# Reading a minibinder interface, substitution by substitution

The target is a DUF45 domain-containing protein from Sphingobacterium.

Target sequence: MLIKVDEKEYKLLTTEKKEIRIAHHQEETPTVFAHAQHSIDEVAAYIRQFQQDLSIYPQAESMLEFFRIALFGKKYPVKIVRNEEFKPFIKADLVHCSAKANTDIQQEKFAENLRQQLFEQYILQRVGHWEEQLNILTNNITFRVLKASPFKTNCTNRNITFNKQIKDFPLRTIDYFVFSAILPLLNSIHEIELIRQYFPDFEKIINHFNHG

Starting binder sequence: MEELAKKFKKLYDKYFGGEPKSNEELKELIKEIEDLLEEVDKEDQGDADVRHLRSKAKLLKKMAKEKIN

The predicted pose of the binder on its target:
């Protein structure tokens, strides 16, 4: 089946995989793979996102493998660069990552590792930010699945464990969790004042977390 | 960078571990942190790990200075 979006044609193929993916090659009509449950309008919206991303990175058009990941309360398109080595990053709402020539990017493990890497990078960046802002040092930062808490702080040894399951919250919410995990290490009577200074919207954040 | 991170960890453990430190012990620790900072300053500051280690070392130095009477 052919679908036309903004004067460009795509081959639409049905797949059993949930993620929408575009295989783009200079010498062929691009192919979009979508589960039958997706409407034509949903597929067209995905293709428009892909076309917009190409306007930023036209050099990748010939070899672009394109899929999306859920992270930070959003769905990010992913640009994959094969046979290069660099840490993944987000720029202009586009995830950039590297992979070896033979890596199967359609495996759930690839997407899960990418999500975890980006999440851990963000947490560590924000830990460093709050350490500097609050004049306090943490010790070891680890990541685990926790039953009921976004984090656990051990004030005796200054270790902090972050819950892997918070990676799907918005960045501002995760930042509040990092701040809240570090705040007890100050052993300060001014904790409420600090929360209101840096997170005057904390009641809104908490309400969203409780209802989300 | 792994060796510099290990050096920082030793200084971190000296500051947070064990018994309260005298002003002389804190001054020695500060000098060791300053020596570490000189080594870190020679590394590629475009590397986020280098910047993070530098920031942590500067903060540990500040904390040690604040403890001196």
């Amino acid at each position: 089946m052919l679908i036309k979006v903004d004067e460009k044609e795509y081959k639409l193929l049905t797949t059993e995989k949930k993620e929408i993916r575009i295989a783009h090659h200079q010498e062929e009509t691009p192919t979009v793979f979508a589960h039958a449950q997706h409407s034509i309008d949903e597929v067209a919206a995905y293709i428009r996102q892909f076309q917009q991303d190409l306007s930023i990175y036209p050099q990748a058009e010939s070899m672009l493998e394109f899929f999306r990941i859920a992270l930070f309360g959003k769905k990010y398109p992913v640009k994959i660069v094969r046979n290069e080595e660099f840490k993944p990053f987000i720029k202009a709402d586009l995830v950039h990552c590297s992979a070896k020539a033979n890596t199967d990017i359609q495996q759930e493990k690839f997407a899960e590792n990418l999500r975890q890497q980006l999440f851990e990078q963000y947490i560590l960046q924000r830990v460093g930010h709050w350490e500097e802002q609050l004049n306090i040092l943490t010790n070891n930062i680890t990541f685990r699945v926790l039953k009921a808490s976004p984090f656990k702080t051990n004030c005796t040894n200054r270790n902090i464990t972050f819950n892997k399951q918070i990676k799907d919250f918005p960045l501002r919410t995760i930042d509040y969790f990092v701040f809240s995990a570090i705040l007890p290490l100050l052993n300060s009577i001014h904790e409420i004042e600090l929360i209101r200074q840096y997170f005057p919207d904390f009641e809104k954040i908490i309400n969203h977390f409780n209802h989300g | 960078m792994e060796e510099l991170a290990k050096k920082f960890k030793k200084l971190y453990d000296k500051y947070f571990g064990g018994e309260p430190k005298s002003n002389e012990e804190l001054k020695e620790l500060i000098k060791e942190i300053e020596d570490l900072l000189e080594e870190v300053d020679k590394e590629d500051q475009g590397d986020a790990d280098v910047r993070h280690l530098r920031s942590k070392a500067k903060l540990l130095k500040k904390m040690a200075k604040e403890k001196i009477n």

Every structure and outcome here is a computed prediction, not a measurement.

## 1. K56I

Is predicted binding lost with K56I? Yes, it declines sharply. Lys56, on the binder's third helix, rests against target Leu137, whereas the isoleucine variant has no reliable bound arrangement. Hydrophobic contact alone may not replace lysine's reach and charge.

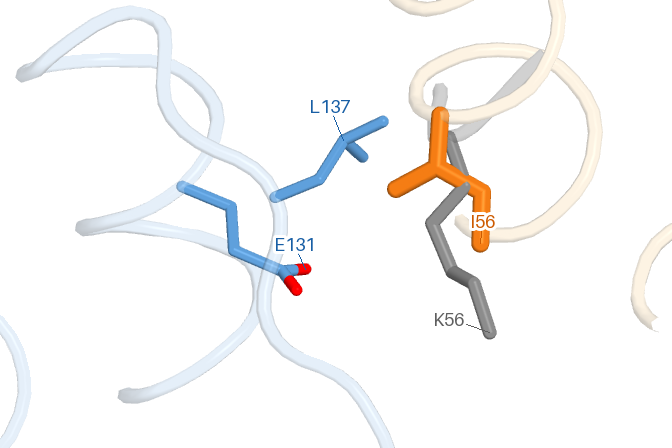
K56I beside target Glu131 and Leu137, with the old side chain gray, the new one orange and target residues blue. Dashes in these pictures mark polar contacts in a single prediction; the text follows the consensus of the predictions, so the two can differ.

## 2. M63L

Would you agree that M63L makes a better binder than the running best? No, the two are predicted to be about equal. Leucine meets target Leu137 from the third helix just as methionine does, apparently filling the same nonpolar role. The binder keeps Met63.

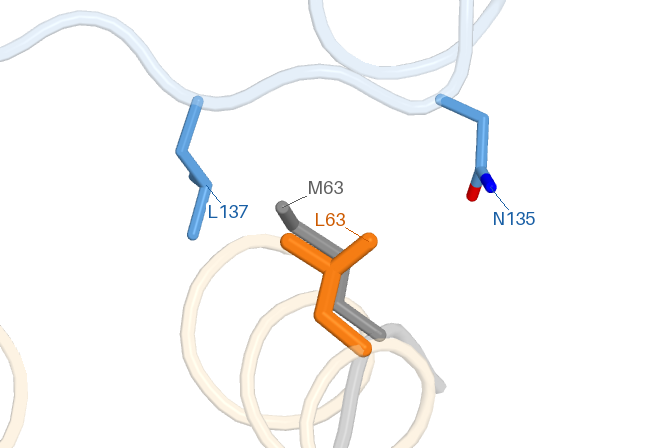
M63L with target Asn135 and Leu137.

## 3. K56E

How does the K56E variant bind compared with the running best? Far more weakly, by prediction. The lysine touching target Leu137 gives way to an acid, and the binder can no longer be placed with confidence. Repulsion from nearby target Glu131 may contribute.

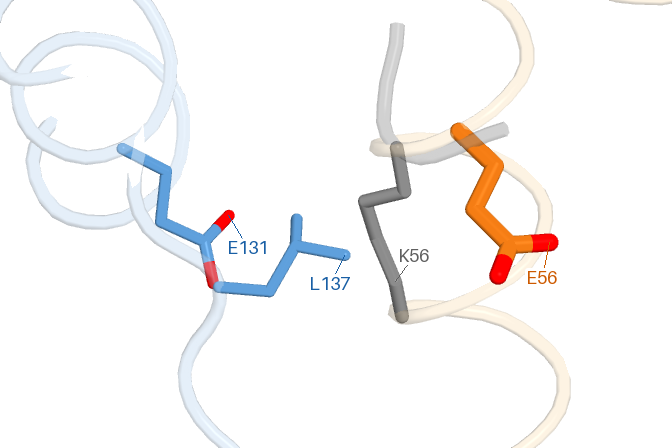
K56E with target Glu131 and Leu137.

## 4. K56V

Is K56V a gain-of-affinity substitution? No, it reduces predicted affinity. The binding geometry again becomes uncertain. Short, branched valine is probably a poor stand-in for the long lysine lying against target Leu137.

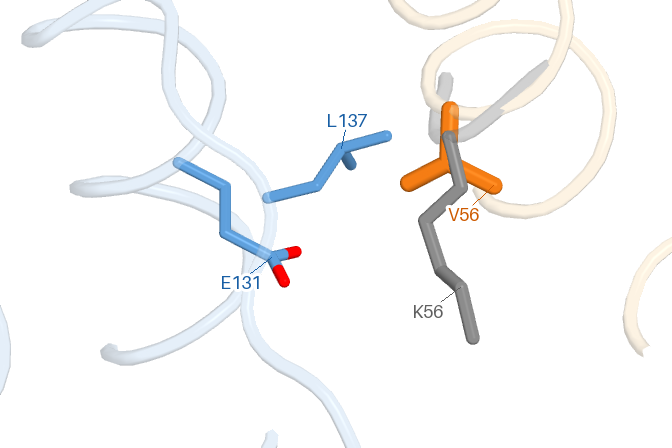
K56V near target Glu131 and Leu137.

## 5. H52N

Should the H52N variant bind worse than the running best? No, it is expected to bind about the same. His52, on the binder's third helix, only grazes target Gly128 and Glu131, and asparagine makes no lasting contact, so there seems little to lose. Histidine stays.

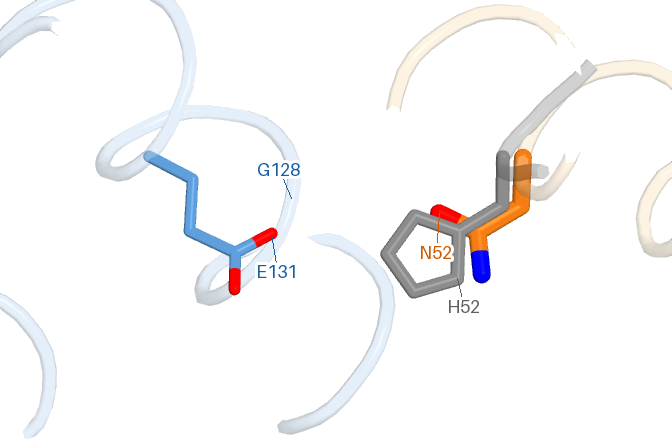
H52N with target Gly128 and Glu131.

## 6. Y12M and M63Y

Is binding lost with Y12M and M63Y together? Yes, predicted binding declines. Tyr12, on the binder's first helix, covers target Leu137, Thr138 and Asn139 and hydrogen-bonds to the Thr138 backbone, while binder Met63 touches the same leucine. The variant yields no dependable complex, and neither substitution can be blamed alone.

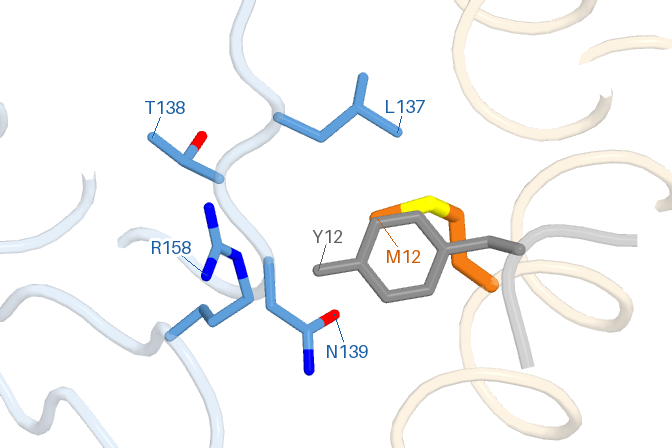
Y12M with target Leu137, Thr138, Asn139 and Arg158.

## 7. K56F

Is it fair to say that K56F improves on the running best? No, it is predicted to bind far worse. A rigid ring may not fit where flexible lysine meets target Leu137, though the variant's placement is too uncertain to tell.

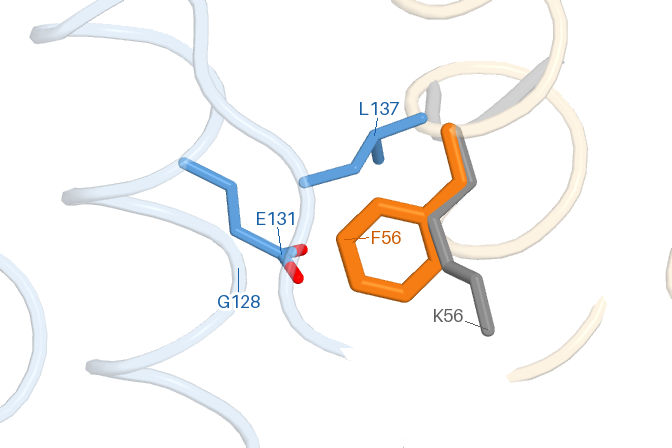
K56F laid onto the earlier design's pose, with target Gly128, Glu131 and Leu137.

## 8. D49E

How does D49E compare with the running best? It is predicted to bind much more tightly and becomes the new running best. Asp49, on the binder's third helix, forms a salt bridge with target Lys87; the longer glutamate gives this up and merely brushes target Leu124.

Elsewhere, binder Ala48 and His52 settle against target Gln121 and Leu124, respectively, and binder Tyr12 moves its hydrogen bond from the target's Thr138 backbone to Arg158. The benefit plausibly comes from this wider adjustment.

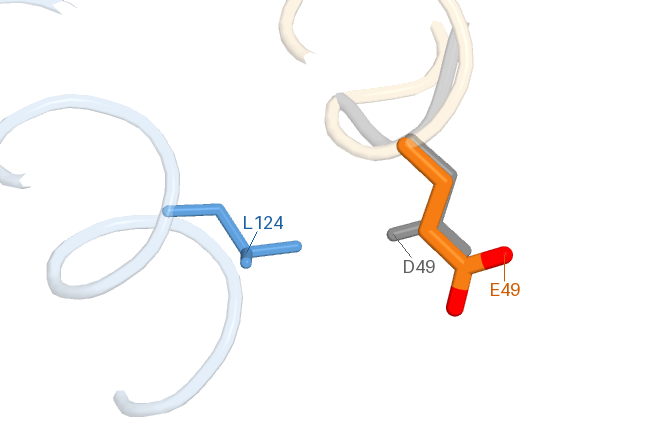
D49E with target Leu124, the old binder laid onto the new pose.

## 9. A48Y

Does A48Y raise affinity? No, computed affinity falls steeply. On the third helix, tyrosine keeps alanine's contact with target Gln121 and adds Leu124. However, binder His52 loses target Leu124 and Val127, and binder Lys56 loses a hydrogen bond to the target's Thr138 backbone. The ring may wedge the helices apart, even though binder Glu49 now pairs with target Lys87.

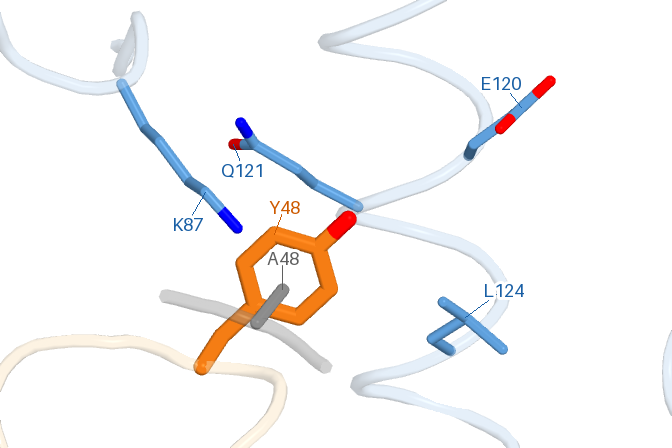
A48Y with target Lys87, Glu120, Gln121 and Leu124.

## 10. Y12F and K56R

Should we expect weaker binding from Y12F with K56R? Yes, it is predicted to trail the running best. Lacking a hydroxyl, binder Phe12 loses the hydrogen bond to target Arg158. Binder Arg56 gains a salt bridge with target Glu131 but drops lysine's bond to the target's Asn139 backbone. Binder Ala48 and His52 also lose their packing. The two substitutions' effects cannot be separated.

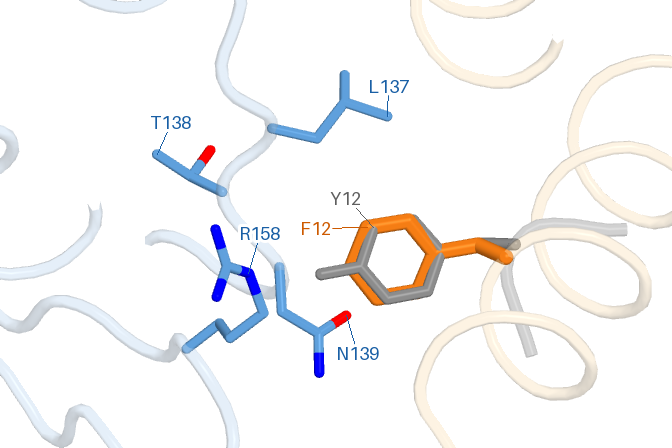
Y12F with target Leu137, Thr138, Asn139 and Arg158.

## 11. K56L

Is binding lost with K56L? Yes, modelled binding drops greatly, and no convincing complex emerges. In the running best, binder Lys56 touches target Leu137 and hydrogen-bonds to the backbone of Thr138 and Asn139. Leucine's side chain cannot make those bonds, a likely reason for the drop.

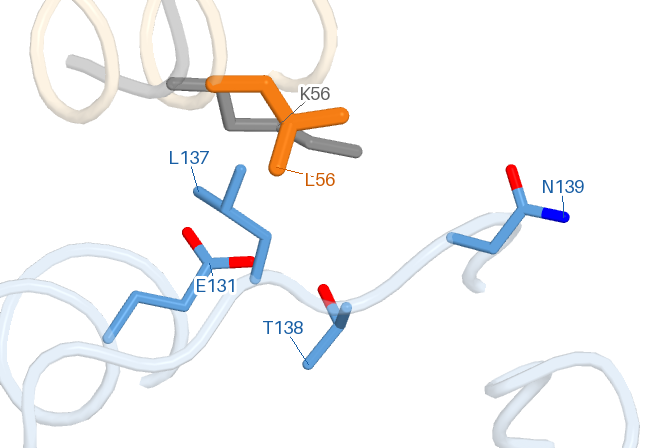
K56L with target Glu131, Leu137, Thr138 and Asn139.

## 12. F16Y

Would you agree that F16Y beats the running best? Yes, it is predicted to bind better and is carried forward. Phe16, in a binder loop, touches target Leu137 and Arg158, while tyrosine keeps only the latter. Binder Lys56 gains contact with target Glu131 but loses its Thr138 bond. A more polar ring may suit the arginine, though the contacts offer no clear explanation.

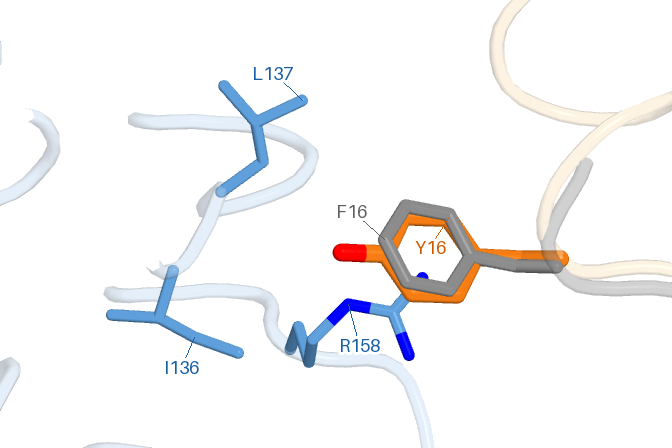
F16Y with target Ile136, Leu137 and Arg158.

## 13. M63I

How does the M63I variant bind relative to the running best? More weakly, the prediction says. Both side chains touch target Leu137, and binder Lys56 even regains its bond to target Thr138, so the contacts do not explain the decline. Isoleucine's branching near the backbone may suit this helix less well.

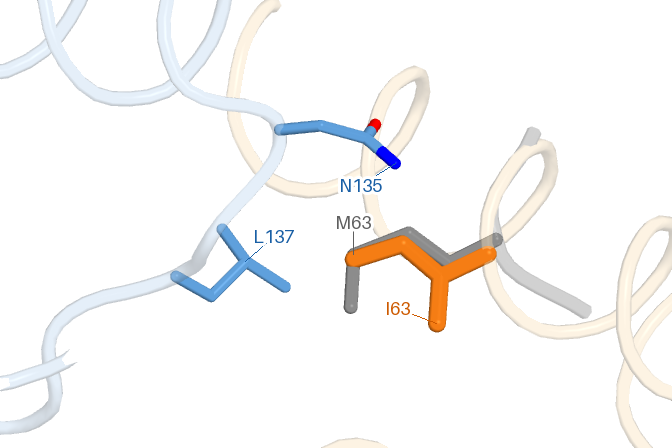
M63I with target Asn135 and Leu137.

## 14. D44P and L60Y

Do D44P and L60Y together increase affinity? Yes, predicted affinity improves, and both join the running best. Binder loop position 44 makes no persistent target contact before or after. On the third helix, Tyr60 meets target Leu137 as leucine does.

Binder Tyr12 and Lys56 gain hydrogen bonds to the target backbone at Leu137 and Thr138, respectively, and binder Met63 reaches target Asn135. Proline might stiffen the loop, or tyrosine improve the fit, but neither is tested alone.

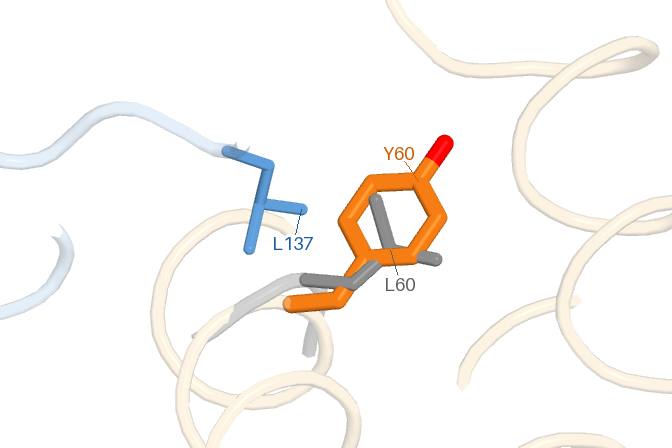
L60Y with target Leu137.

## 15. D47G

Should D47G bind worse than the running best? Yes, it is expected to be far worse. Asp47, in a binder loop, leans on target Lys87, which glycine hardly reaches. Binder Tyr12 and Met63 also lose contacts. Glycine's flexibility may unsettle the start of the third helix.

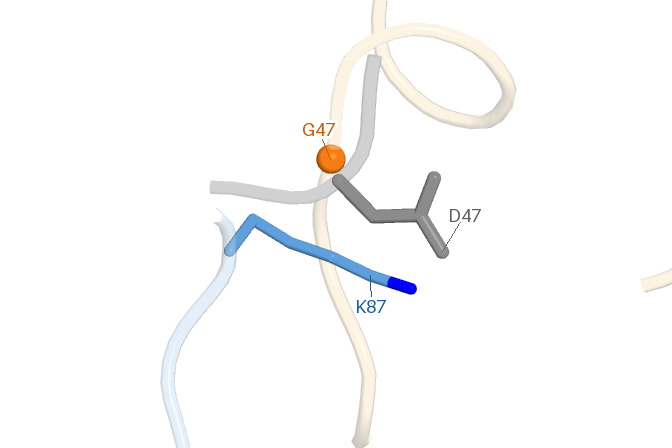
D47G with target Lys87.

## What this target wants

The best design overall carries F16Y, D44P, D49E and L60Y, and is predicted to bind far better than the start, in a confidently modelled complex.

Final binder sequence: MEELAKKFKKLYDKYYGGEPKSNEELKELIKEIEDLLEEVDKEPQGDAEVRHLRSKAKLYKKMAKEKIN

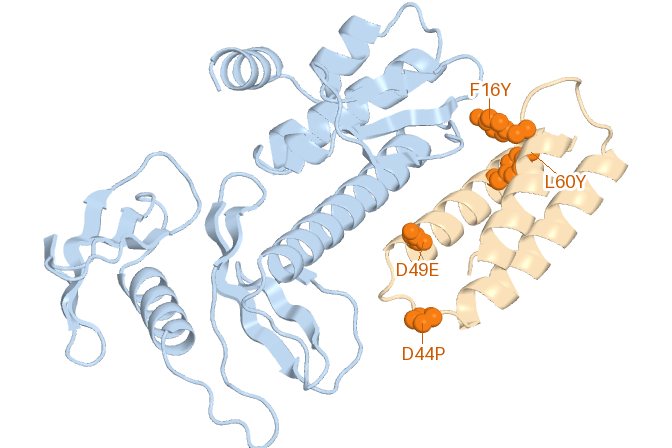
The final complex, with the target pale blue, the binder pale orange and side chains that differ from the start as orange spheres.

The predictions favor surrounding target Leu137 with aromatic and nonpolar side chains, here binder Tyr12, Tyr16, Leu59, Tyr60 and Met63, while hydrogen-bonding to that target loop's backbone. Binder Lys56 supplies both packing and hydrogen bonds, and every hydrophobic or acidic replacement tried fares worse. Tyrosine is preferred to phenylalanine at binder position 16, while position 63 tolerates leucine in the starting design but disfavors isoleucine in a later one.

Along the target helix bearing Gln121 and Leu124, the predictions favor a small binder Ala48 and glutamate over aspartate at 49, with binder His52 lying against that helix. They disfavor a bulky ring at 48 and glycine in place of binder Asp47. An extra salt bridge is no guarantee of better predicted binding when packing elsewhere is lost.